The target was the UPF0102 protein A2231_02605 from Candidatus Firestonebacteria: MFWKKLLGNSGETLAAIYLQKNGYKIIARNYKCRYGEIDIIAKEKNTWCFIEVKAIAKSKSESPFDTIGKKKMEHIENTAAHYVAENKLGNERVRFDAVGIRISAGKQEIELVKGIL

The starting binder was a nanobody (VHH): QVQLQESGGGLVQAGGSLRLSCAASGRTSSIKTMGWFRQAPGKEREFVATILSIADATYYTDSVKGRFTISRDNAKNTVYLQMNSLKPDDTAVYYCAARDRFVFNPEELRNANYWGQGTQVTVSS

Predicted structure:
């Protein structure tokens, strides 16, 4: 739908900047494989985080987790499994997070939800 | 419903090798993670190795790293544990486990949906 397309690279860049300010180290953006794609891969301390970026323009109270469907989450999990194997992260801690970008009345609000699985 | 059947256990001398098999049957397409646990007499069941259904990502406990290799044959829905350089401390009942989600933190596989009945491995000195 329109918000993700309208935000495009700007939305993911805003999410990356927000994550860096919140103690994340960005490792990769727009990782793709035959199983799907992950918007941002980052580390928070010793945890590898696989992060979905979502635009939340229609609802003030909606959580980023509430807008990620089960099929989309399966693709994210499959892609993360591929990344873990390729990079030999077998004994590393792994977590799935979401960053929601809400635009309301010309203002941008960014919400980070940790552990969406 | 998924059923797991282990085979390949037995008696072997220290330094020897065994290959365990775990055949999965039933609704196996839902399985995302498989692995092995072992339980020695008087001890808690401990994690040995796991493998994910995608890209054969593998995880091992430290005490078996370099000696044991987990692998899978997707066509046979079977997971293997090749055990080399066996030690008396490897003596245990080995259990196959499976879960219908990816387990990225391997100790969490102890919460698996499906377990086999176990196969005895005895390593004599």
């Amino acid at each position: 739908m329109f918000w993700k397309k309208l935000l495009g690279n700007s939305g993911e860049t805003l999410a990356a900047i927000y994550l860096q300010k919140n103690g994340y180290k960005i490792i990769a953006r727009n990782y793709k494989c035959r199983y799907g794609e992950i918007d941002i891969i980052a580390k928070e301390k010793n945890t590898w985080c696989f992060i979905e970026v979502k635009a939340i323009a229609k609802s003030k109270s909606e959580s980023p987790f509430d807008t990620i469907g089960k099929k989309k989450m399966e693709h994210i999990e499959n892609t993360a499994a591929h990344y873990v194997a390729e990079n030999k992260l077998g004994n590393e801690r792994v977590r799935f997070d979401a960053v929601g970008i809400r635009i309301s009345a010309g203002k941008q609000e960014i919400e980070l939800v940790k552990g969406i699985l | 419903q998924v059923q797991l059947q282990e085979s390949g256990g037995g008696l072997v001398q220290a330094g020897g090798s065994l290959r365990l098999s775990c055949a999965a049957s039933g609704r196996t397409s839902s399985i995302k993670t498989m692995g092995w646990f072992r339980q020695a007499p008087g001890k808690e069941r401990e994690f040995v190795a796991t493998i994910l259904s995608i890209a054969d990502a593998t995880y091992y406990t430290d005490s078996v790293k370099g000696r044991f290799t987990i692998s899978r044959d997707n066509a046979k829905n079977t997971v293997y544990l090749q055990m080399n350089s066996l030690k008396p401390d490897d003596t245990a009942v080995y259990y196959c486990a499976a879960r219908d989600r990816f387990v990225f933190n391997p100790e969490e596989l102890r919460n698996a949906n499906y377990w086999g009945q176990g196969t005895q491995v005895t390593v004599s000195s």

The site centred on the target helix carrying E77, N78, A80, A81, H82, V84 and A85, whose alanines left room for binder side chains to lie close. From the binder's CDR2, L52, I54, A55 and A57 rested on this helix, and Y59 met the following loop. In CDR3, R101 formed a salt bridge with target E77, F102 covered N78 and A81, and F104 sat between helix residues A80, A81 and V84 and strand residues V94 and F96.

Residues are numbered sequentially along each chain, rather than by an antibody scheme, and all substitutions were in the binder. The structures were generated by a model and the effects on binding were predicted from them, so nothing here was measured.

The first variant combined A55W in CDR2 with P106L in CDR3. A55 had rested against target A85, while P106 had no consistent contact. Predicted binding was reduced, and the variant could not be placed reliably on the target. Tryptophan may have been too bulky so near the helix, or losing proline may have loosened CDR3.

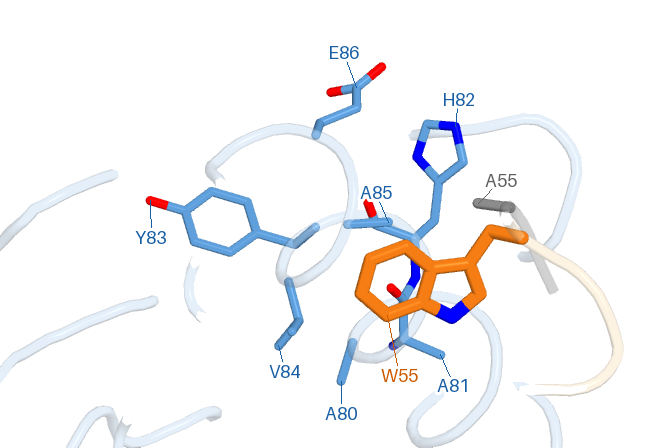
A55W is shown with the old side chain in gray, the new one in orange, and target residues A80 through E86 in blue. Only one of the repeated predictions is pictured each time, with dashes for its possible hydrogen bonds; the text goes by what most predictions agree on, which may be fewer bonds.

K32L in CDR1 came with T58Q in CDR2, replacing residues that only grazed target N78 and G90, respectively. This variant was a poorer predicted binder than the starting design. It had no dependable pose, and such marginal contacts did little to explain the loss.

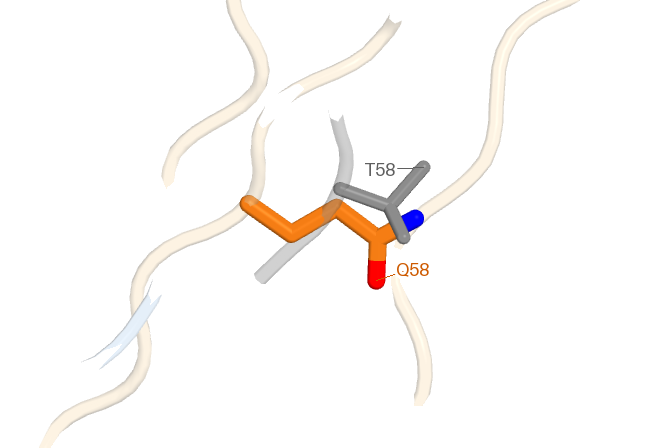
T58Q is shown, with no target residue near enough to draw.

F102E put a carboxylate in place of the CDR3 ring lying over target N78 and A81. Predicted affinity fell, and no convincing complex emerged. Glutamate probably could not replace the ring's broad nonpolar contact with the helix, and its charge may have been unwelcome beside target E77.

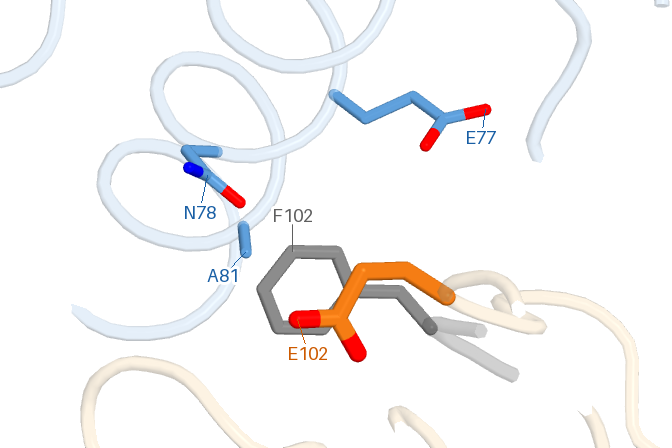
F102E is shown beside target E77, N78 and A81.

Y59F removed the hydroxyl from the CDR2 tyrosine that lay against target G90. Predicted binding was essentially unchanged, so the starting design remained the running best. The phenylalanine kept G90 and also reached V84, while binder F102 lost its contact with target A81. The hydroxyl therefore seemed to contribute little.

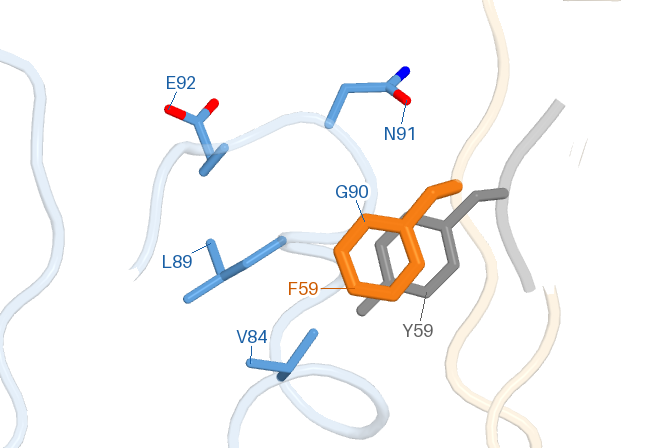
Y59F is shown with target V84 and L89 through E92.

L52V shortened a CDR2 side chain that leaned on target A81. The modelled interaction got weaker, and the binder's placement became uncertain. Because alanine projects so little from a helix, its partner has to supply the reach, and valine plausibly fell short.

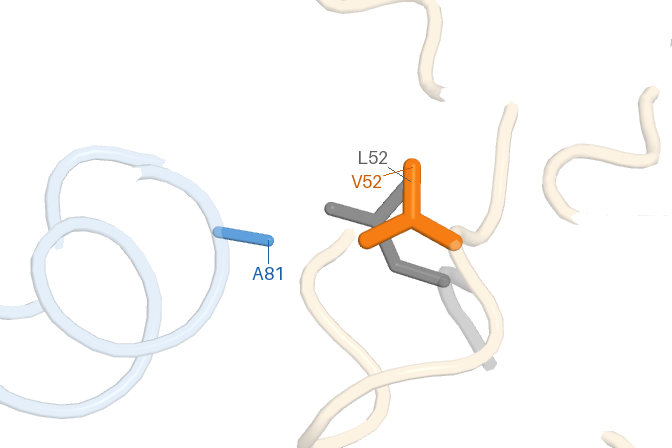
L52V is shown next to target A81.

I54V and A57V were made together in CDR2, where I54 had nestled among target Y35, A81 and H82 and A57 had touched A85. Predicted affinity stayed about level, and neither was kept. V54 only brushed A81 and A85, whereas V57 lay against both V84 and A85. Extra packing at one position may have offset the loss at the other.

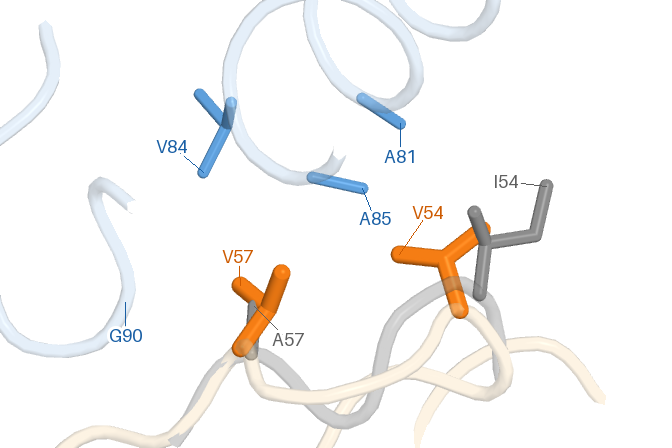
I54V and A57V are shown with target A81, V84, A85 and G90.

In CDR3, F102L was paired with N105S. The phenylalanine had covered target N78 and A81, and the asparagine had just reached V94. Predicted affinity decreased, with no trustworthy pose to inspect. Leucine is hydrophobic but lacks a flat aromatic face, which may have mattered, although the serine could also have been responsible.

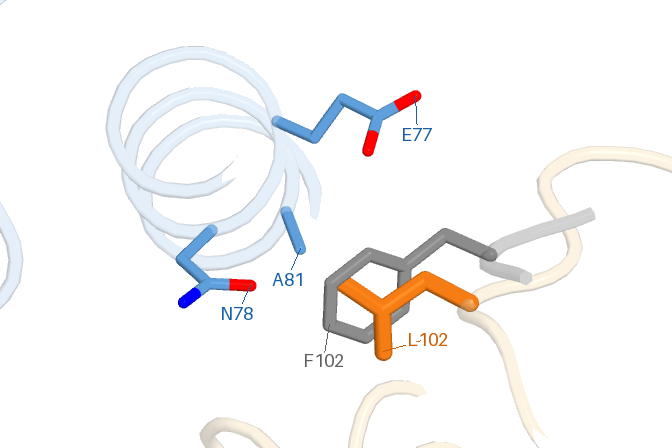
F102L is shown against target E77, N78 and A81.

Another variant carried I54L and N105W, altering the CDR2 contact with target Y35, A81 and H82 and the glancing CDR3 contact with V94. The result was a poorer predicted binder whose position could not be settled. Leucine's different branching may have fitted less well, or tryptophan may have crowded the target strand.

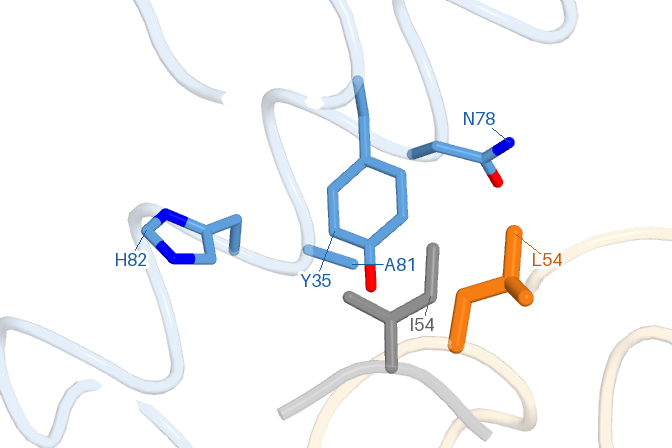
I54L is shown among target Y35, N78, A81 and H82.

A55D and F102N introduced polar groups where the alanine had met target A85 and the ring had met N78 and A81. Predicted binding was reduced, and the model gave no reliable arrangement. Either side chain would probably have had to shed water against a target alanine whose methyl group offered no hydrogen bond in return.

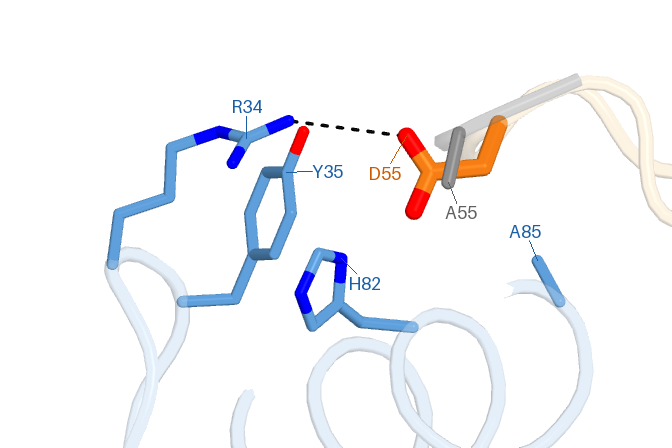
A55D is shown with target R34, Y35, H82 and A85.

A57F with F102T added a ring at the CDR2 position touching target A85 and removed the one over N78 and A81. The modelled interaction weakened, leaving no well-defined pose, and the starting design was still the running best. The loss was consistent with a need for the ring at 102, though crowding at 57 could not be excluded.

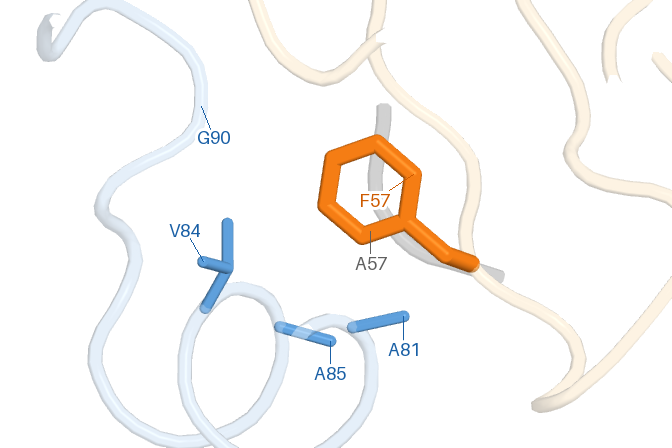
A57F is shown near target A81, V84, A85 and G90.

A55G in CDR2 was combined with R99K in CDR3. A55 had sat against target A85, and R99 had no persistent partner on the target. Predicted binding improved, and this variant became the running best. G55 only skimmed A85, and K99 likewise made no lasting contact, so the contacts did not explain the gain. Glycine may have let CDR2 relax, but its effect could not be separated from the lysine's.

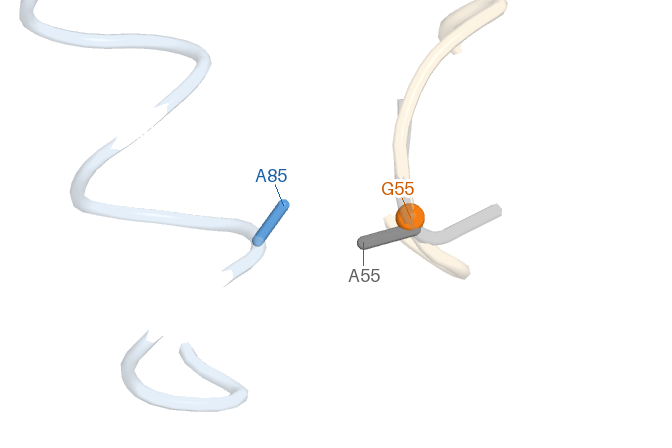
A55G is shown beside target A85.

On that background, A57Q lengthened a residue that now made only light contact with target V84 and G90. Predicted affinity was about the same, and the variant was not carried forward. Q57 formed a hydrogen bond to the backbone of target E92 and the pose shifted, with binder F104 gaining target E77 and binder Y59 losing G90. The rearrangement apparently traded one set of contacts for another of similar worth.

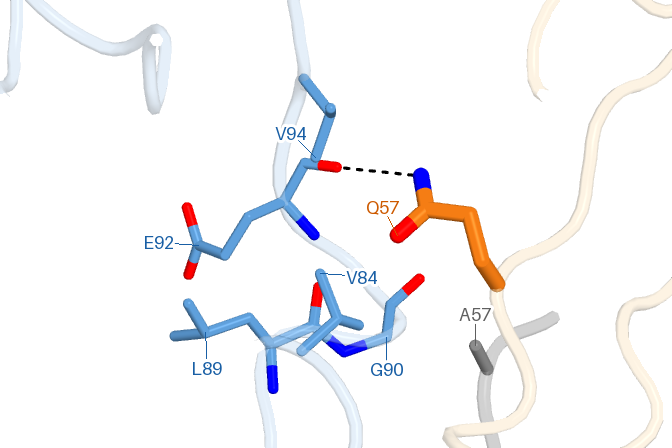
A57Q is shown with target V84, L89, G90, E92 and V94.

F102R placed a long cationic side chain where the ring still covered target N78 and A81. Predicted affinity fell sharply relative to the running best, and no credible pose was found. Although target E77 was close by, a positive charge was no substitute for phenylalanine. Every variant that replaced F102 had lost ground, suggesting that this patch favored flat, nonpolar packing.

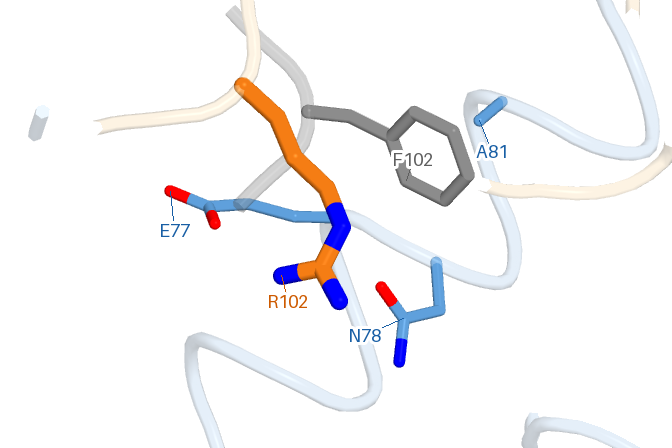
F102R is shown alongside target E77, N78 and A81.

A57Q was then paired with L109F in CDR3. In the running best, A57 lay just within reach of target V84 and G90, and L109 had no regular contact. The modelled interaction got stronger, and both substitutions were kept. This time Q57 lay along target V84, A85 and G90, while binder I54 gained target N78 and binder F102 gained E77. F109 itself made no stable contact. Since A57Q alone had been neutral, F109 probably helped indirectly, perhaps by shaping CDR3, either independently or together with the glutamine.

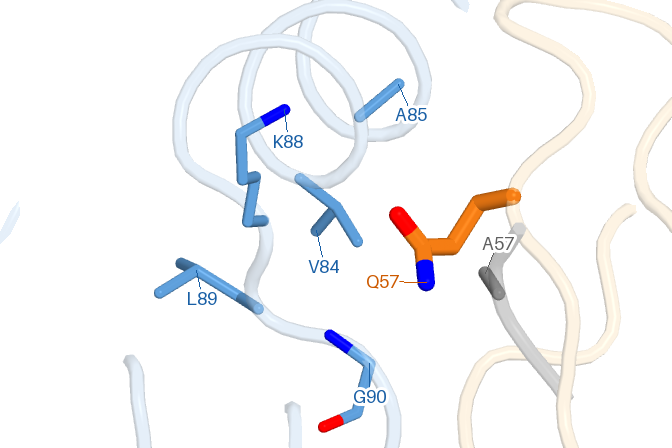
A57Q is shown with target V84, A85, K88, L89 and G90.

L52F enlarged the CDR2 leucine, which by then only grazed target A81. Predicted affinity rose, and the substitution joined the running best. F52 settled against A81, while binder E108 gained a salt bridge with target R93 and binder Y59 lost a contact with N91. Taken with the loss from valine on the starting design, this suggested that position 52 needed enough reach to fill the space above A81.

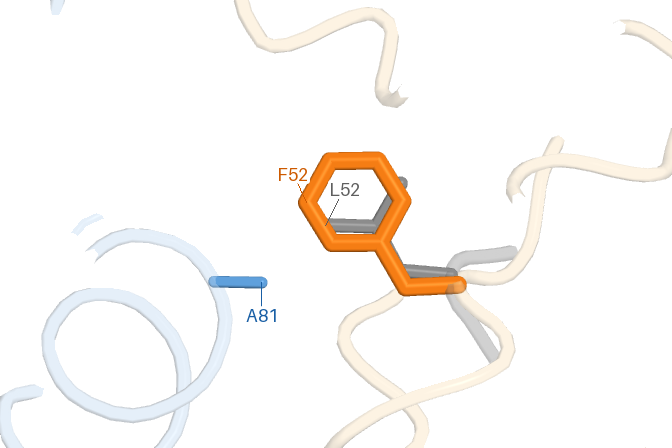
L52F is shown facing target A81.

The best design overall carried L52F, A55G, A57Q, R99K and L109F. It was a far better predicted binder than the start, although its modelled interface was only moderately certain. Its sequence was: QVQLQESGGGLVQAGGSLRLSCAASGRTSSIKTMGWFRQAPGKEREFVATIFSIGDQTYYTDSVKGRFTISRDNAKNTVYLQMNSLKPDDTAVYYCAAKDRFVFNPEEFRNANYWGQGTQVTVSS

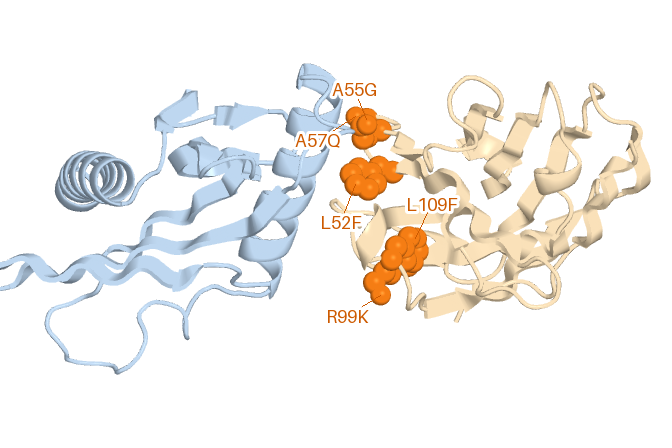
The whole final complex is shown with the target in pale blue, the binder in pale orange, and side chains that differ from the start as orange spheres.

For this target, the predictions favored large nonpolar side chains gathered around A81 on the helix. The clearest cases were the binder's phenylalanines at 52 and 102. I54 filled the space toward target Y35 and H82, and F104 spanned helix and strand, though it was never varied. Along the CDR2 edge, tyrosine and phenylalanine served about equally at 59, while glycine at 55 and glutamine at 57 were favored only in combination with R99K and L109F, respectively.

Polar contacts surrounded that core in the final model. Binder K32 and R101 paired with target E74 and E77, binder E107 and E108 with target R93, and binder N105 hydrogen-bonded to the backbone of V94, although none was tested in isolation. The predictions argued most clearly against a charge of either sign at 102 and against shortening 52. Paired substitutions gave a more tentative warning against other nonaromatic residues at 102, bulk or negative charge at 55, and replacing K32 or N105.